# Reading a BON Domain Surface, One Edit at a Time

The target is a BON domain protein from Planctomycetaceae, a member of a family of small domains often found in bacterial envelope proteins. The binder is a 77-residue helical minibinder.

Target sequence: MQKLQEPTLPNDFINRRIESSIHQIGYPQLKTIRCESNGSTLILRGELPSYYQMQLALKIAVKEPWIDQIDNHIRIVPNNLDQHPVY

Starting binder sequence: SPSEKDVERIKKKIIEKAKEIKKLGMPEVKPMTMGLLKDVDALETNEEKFERLVEFFEFLEELKKKQIKFLMKKAMN

Predicted structure:
């Protein structure tokens, strides 16, 4: 757990909301996804085993009305325990 | 109700949109799209196929809009 003061800026609140929505999709690897922002640009970081899971994360991010740009830094790192097809 | 031709038409639009987004600097959209098309082929009805394809096309349109804004903002700096 990151030690945080309570968020006082709209960007930090939005980042935590996007993260929470992504983490709740139900794939364990999606819980590695972290959101940062610079103005209206959302930066996504983390590692996922498939492009299918990357799509799920991006679907959350593109629907946020407060985010004008996405800078995707998520890496695809396949693993042997992924129960979903590579897509 | 959507026809097989309606399904094929939107698939072509998706492929074209994915190529545009790849050129805008998000190449991961190509394997995303190939996987989506494979999943769609497993659906039973044209109605199910069309609905999933429209949802994905709308996702690509939103993604393209954000990639264009990002590149324009970066070019101004």
């Amino acid at each position: 757990m990151q030690k945080l003061q309570e968020p006082t800026l709209p960007n930090d609140f939005i980042n935590r909301r996007i993260e929470s929505s992504i983490h709740q999709i139900g794939y364990p690897q999606l819980k590695t996804i972290r959101c940062e922002s610079n103005g209206s640009t959302l930066i996504l970081r983390g590692e996922l085993p498939s492009y299918y899971q990357m799509q799920l994360a991006l679907k959350i991010a593109v629907k946020e009305p407060w985010i004008d740009q996405i800078d995707n830094h998520i890496r695809i790192v396949p693993n042997n325990l992924d129960q979903h097809p590579v897509y | 109700s959507p026809s097989e031709k309606d399904v094929e038409r939107i698939k072509k639009k998706i492929i074209e949109k994915a190529k545009e987004i790849k050129k805008l600097g998000m190449p991961e959209v190509k394997p995303m799209t190939m996987g989506l098309l494979k999943d769609v082929d497993a659906l039973e009805t044209n109605e199910e196929k069309f609905e999933r394809l429209v949802e994905f096309f709308e996702f690509l349109e939103e993604l393209k809009k954000k990639q264009i804004k990002f590149l324009m903002k970066k070019a101004m700096n």

The site is a target helix running through Y51, M54, Q55, L58, K59 and V62, then a loop with I67 and D68 leading into a strand with Q69 and I70. It mixes greasy patches with charge. The starting binder covers it with two helices: helix 2 brings P31, M32 and D39, and helix 3 brings E55, F56, F59, E62, L63, K66, K69 and F70.

Everything below, structures and outcomes alike, is computed; nothing has been measured in a lab. Each trial edits the current lead, the best design so far.

## 1. K66E

If we make K66E, swapping a positive side chain on helix 3 for a negative one, do we lose affinity?

Result: Yes, predicted affinity falls, and the starting design stays the current lead. In that design, K66 lies against the target's V62 and I70 and hydrogen-bonds to the backbone of I67. The model finds no dependable placement for E66. A likely reason is charge: the target's acidic E64 and D68 are close by, and would repel a glutamate.

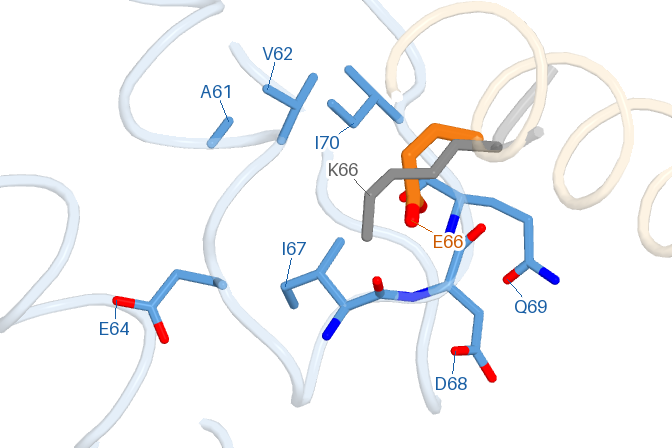
K66E modelled on the earlier design's pose, old side chain gray and new one orange, with the target's A61, V62, E64, I67, D68, Q69 and I70 in blue. Here and below, any dashes link polar atoms that lie close in one sampled model; the text goes by what most predictions agree on, which may be fewer bonds.

## 2. P31I

Would P31I, on helix 2, help or hurt the interaction with the target?

Result: Hurt, by the model's estimate, so P31 stays. P31 rests against the target's Y51, while I31 has no reliably predicted position. Both side chains are nonpolar, so the contacts alone don't explain the drop.

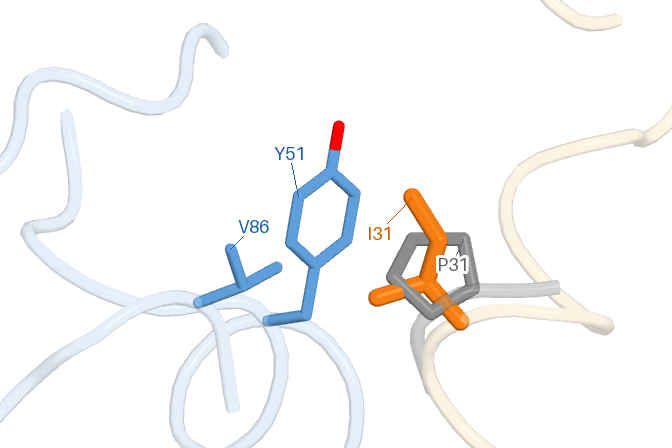
Close-up of P31I with the target's Y51 and V86.

## 3. E55M and K66G

Judge the variant carrying both E55M and K66G, two edits on helix 3: does binding to the target drop?

Result: Yes, it drops a long way in the prediction, and neither edit is kept. E55 forms a salt bridge with the target's K59, and K66 holds the V62, I70 and I67 contacts described above. Neither replacement is placed with confidence. Both edits remove a charge, which probably matters, but the pair can't tell us how the loss divides.

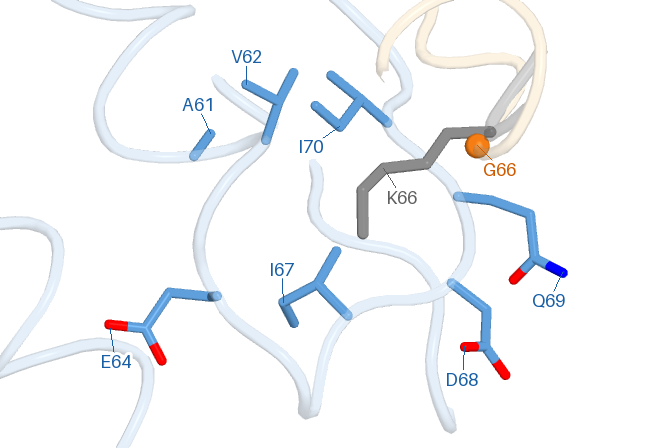
K66G modelled on the earlier design's pose, with the target's A61, V62, E64, I67, D68, Q69 and I70.

## 4. N46D

Label the N46D variant, edited near the start of helix 3, as gain, loss, or neutral with respect to binding.

Result: Gain, and a large one in the prediction. N46D is carried forward in a new current lead. Neither N46 nor D46 has a steady contact with the target. Elsewhere, E55 gains a hydrogen bond from its own backbone to the target's Q55, and F70 now meets D68, while K66 leaves I70. These small shifts don't clearly explain so large a gain; a negative charge near the start of a helix often steadies it, which may contribute.

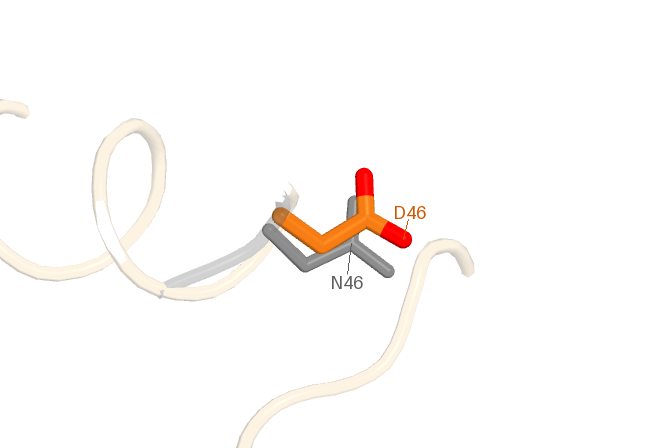
Close-up of N46D, with the old binder laid onto the new pose and no target residue near enough to draw.

## 5. L63S and F70V

Evaluate how L63S and F70V, made together on helix 3, affect this binder compared with the current lead.

Result: The variant probably underperforms the lead, which keeps L63 and F70. Position 63 only grazes the target's V62 before and after. F70 covers D68 and Q69, whereas V70 reaches only D68. The smaller side chain at 70 may give up useful surface, but the two edits aren't separated.

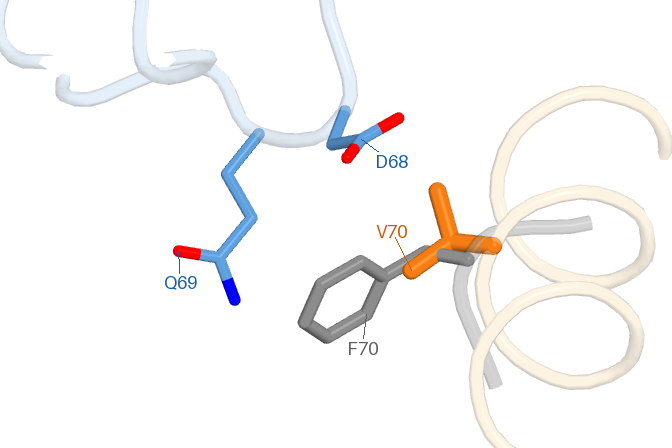
Close-up of F70V with the target's D68 and Q69.

## 6. F59Q

If we make F59Q, in the middle of helix 3, do we lose affinity?

Result: Yes, predicted affinity falls sharply, and F59 stays. F59 sits against the target's Q55, L58 and K59; Q59 has no trustworthy modelled position. Glutamine is polar and lacks the aromatic ring, so it is probably a poor partner for the greasy surface around L58.

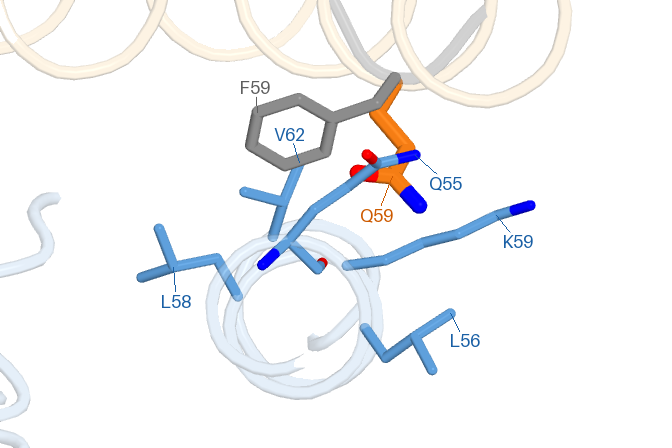
F59Q modelled on the earlier design's pose, with the target's Q55, L56, L58, K59 and V62.

## 7. E55M and K66W

Would E55M and K66W together help or hurt the interaction with the target?

Result: Hurt, and badly, according to the model; the current lead is unchanged. In this lead, E55 touches and hydrogen-bonds to the target's Y52, and K66 hydrogen-bonds to the backbone of V62, E64 and I67. Neither M55 nor W66 is confidently placed. Tryptophan brings bulk but no positive charge, a likely handicap beside E64 and D68, though E55M may share the blame.

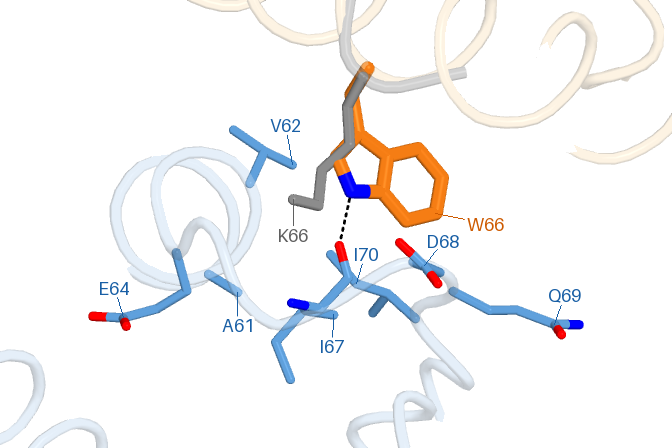
Close-up of K66W with the target's A61, V62, E64, I67, D68, Q69 and I70.

## 8. D39E

Judge the D39E variant, which lengthens an acidic side chain on helix 2: does binding to the target drop?

Result: No, it climbs in the prediction, and D39E joins N46D in the new current lead. D39 hydrogen-bonds to the backbone of the target's Y51. E39 keeps that bond, adds one to the backbone of Y52, and lies against S50 and Y51. The extra length probably lets the same charge reach more of the target.

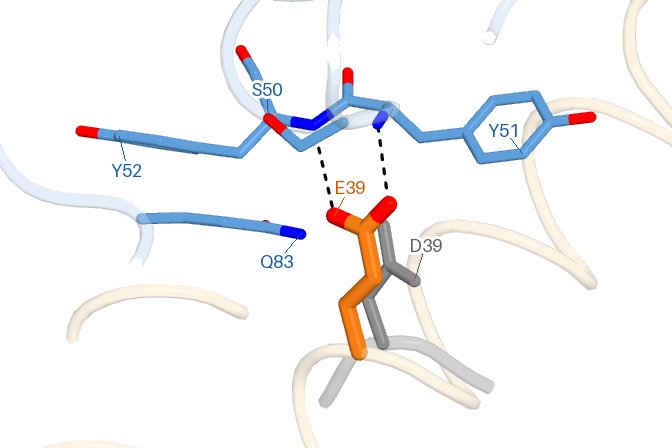
Close-up of D39E with the target's S50, Y51, Y52 and Q83.

## 9. P31T and E62D

Label the variant with P31T on helix 2 and E62D on helix 3 as gain, loss, or neutral with respect to binding.

Result: Gain, as predicted, and both edits enter the new current lead. T31 brushes the target's Y51 much as P31 does. E62 has only a glancing contact with V62, while D62 forms a salt bridge with K63. That pairing of opposite charges may help, but no variant tests either edit alone.

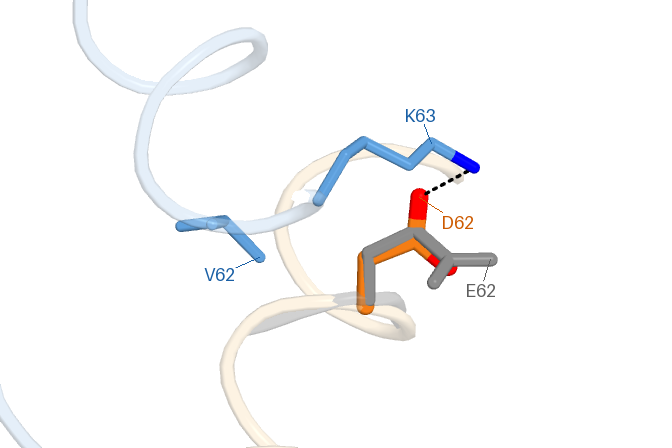
Close-up of E62D with the target's V62 and K63.

## 10. T31N

Evaluate how T31N affects this binder compared with the current lead.

Result: It probably matches the lead, so T31 remains. Both side chains are polar and modest in size, and both make the same light contact with the target's Y51. That similarity fits the flat prediction.

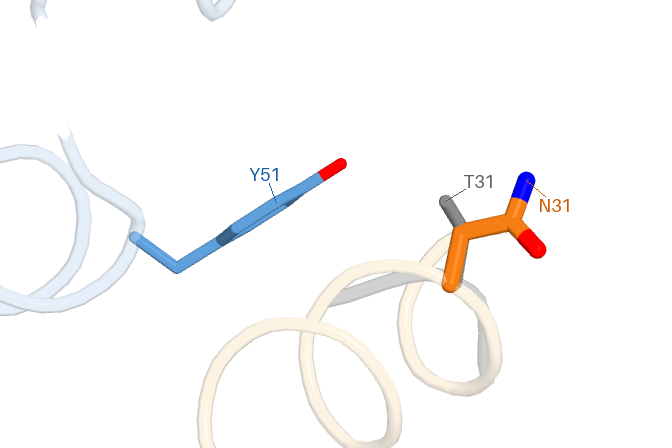
Close-up of T31N with the target's Y51.

## 11. E39L

If we make E39L, do we lose affinity?

Result: Yes, a great deal of it by prediction, and E39 stays. The backbone hydrogen bonds to the target's Y51 and Y52 vanish, and L39 only skims V86 and Y87. The whole pose shifts: M32 leaves L58 and L36 leaves Y51 and Y52, while E28 picks up Y51, M54 and N72. Leucine has no charge or polar group to replace what glutamate does here, a probable cause.

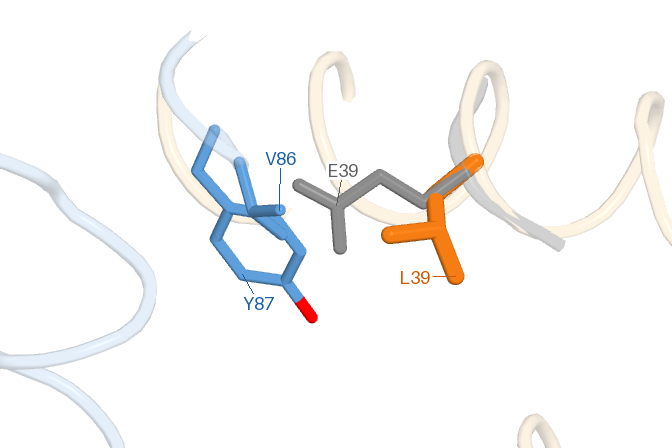
Close-up of E39L, with the old binder laid onto the new pose and the target's V86 and Y87.

## 12. E39W

Would E39W help or hurt the interaction with the target?

Result: Hurt, the model predicts, so E39 is retained again. W39 still covers the target's S50 and Y52, but the hydrogen bonds to the backbone of Y51 and Y52 are gone. Nearby, M32 loses Q55, and E55 loses its contact with Y52 and its backbone bond to Q55. Aromatic bulk apparently doesn't make up for the missing acid.

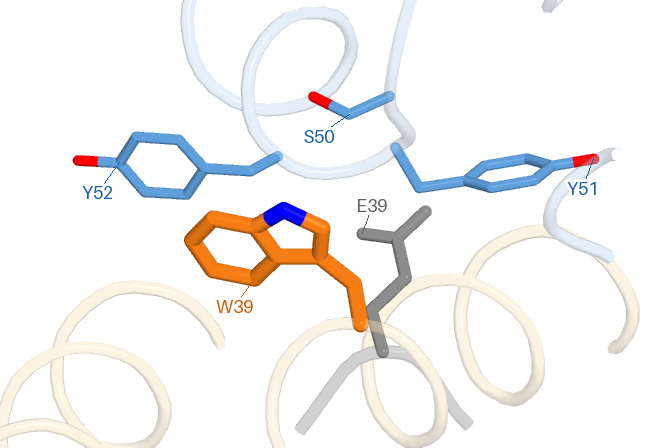
Close-up of E39W with the target's S50, Y51 and Y52.

## 13. L63M

Judge the L63M variant: does binding to the target drop?

Result: No, it holds steady in the prediction, and the lead keeps L63. Leucine and methionine are both nonpolar and similar in size, and each just grazes the target's V62, so little changes.

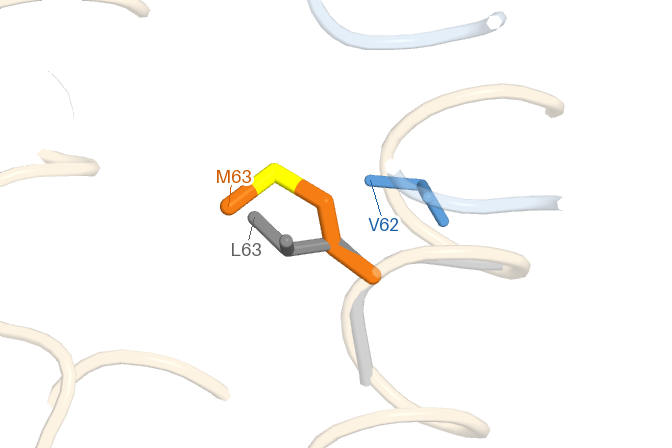
Close-up of L63M with the target's V62.

## 14. M32L

Label the M32L variant as gain, loss, or neutral with respect to binding.

Result: Neutral, by prediction, and M32 stays in the lead. M32 spans the target's Y51, M54, Q55 and L58; L32 keeps only Y51 and M54, while neighboring T31 settles more firmly on Y51. Keeping a nonpolar side chain here is probably what preserves the fit.

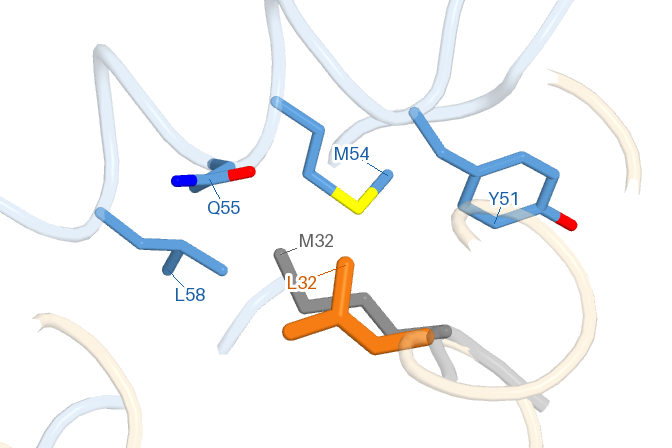
Close-up of M32L with the target's Y51, M54, Q55 and L58.

## 15. E39S

Evaluate how E39S affects this binder compared with the current lead.

Result: It probably underperforms the lead by a wide margin, and E39 stays. S39 turns to the target's Y87, touching it and hydrogen-bonding to its backbone, in place of the S50, Y51 and Y52 contacts. Serine is polar but short and uncharged, which likely leaves it unable to stand in for glutamate.

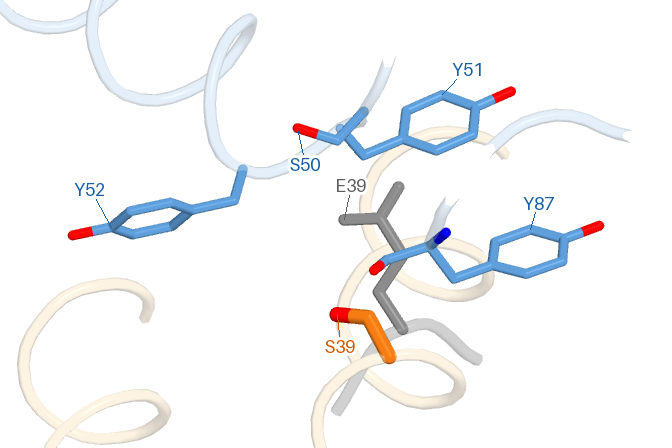
Close-up of E39S with the target's S50, Y51, Y52 and Y87.

## 16. K66G

If we make K66G, this time with no other edit, do we lose affinity?

Result: Yes, predicted affinity falls, and K66 stays. K66 hydrogen-bonds to the backbone of the target's V62, E64 and I67 and lies against V62 and I67. G66 has no side chain, so it keeps no steady contact, the probable reason for the loss.

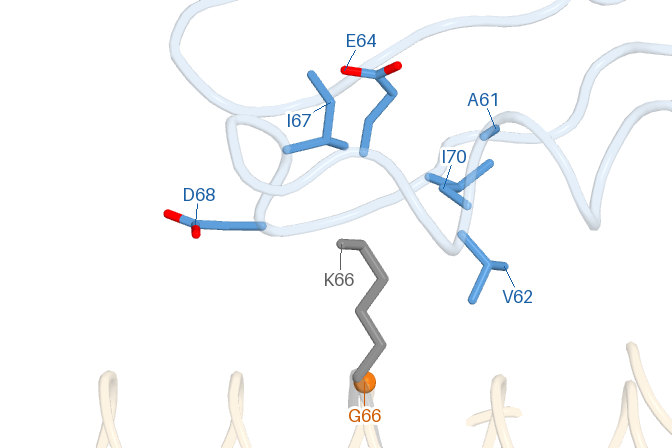
Close-up of K66G with the target's A61, V62, E64, I67, D68 and I70.

## The design that comes out ahead

The overall best is the lead from trial 9, carrying P31T, D39E, N46D and E62D. It is predicted to bind far better than the starting design, with a confidently modelled interface.

Final binder sequence: SPSEKDVERIKKKIIEKAKEIKKLGMPEVKTMTMGLLKEVDALETDEEKFERLVEFFEFLEDLKKKQIKFLMKKAMN

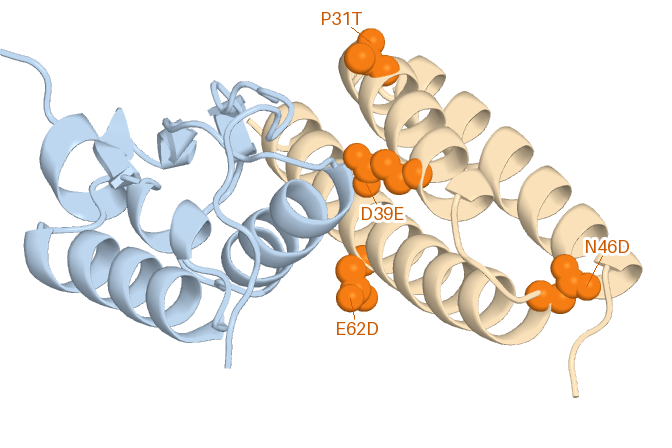
The whole final complex, target pale blue and binder pale orange, with the side chains that differ from the start as orange spheres.

## What this target wants from a binder

The predictions favor a long acid at position 39, facing the target's S50, Y51 and Y52. Glutamate beats aspartate there, and leucine, tryptophan and serine all fall short. They favor lysine at 66, beside V62, E64 and I67: glycine alone and glutamate both lose, and tryptophan fails in company with E55M.

Between these two, the greasy surface around L58 calls for an aromatic at 59, where glutamine does badly. Position 32 wants a nonpolar side chain, and methionine or leucine will do. Position 63 tolerates leucine or methionine. At 31, threonine and asparagine look equivalent, and isoleucine is best avoided.

Other lessons are less certain. Keeping E55 and F70 seems wise, but their replacements were tried only alongside other edits. Aspartate at 62 may help by pairing with K63, though it arrived with P31T. Aspartate at 46 is strongly favored, for reasons the contacts don't show.

Above all, avoid putting negative charge at 66 or giving up the acid at 39.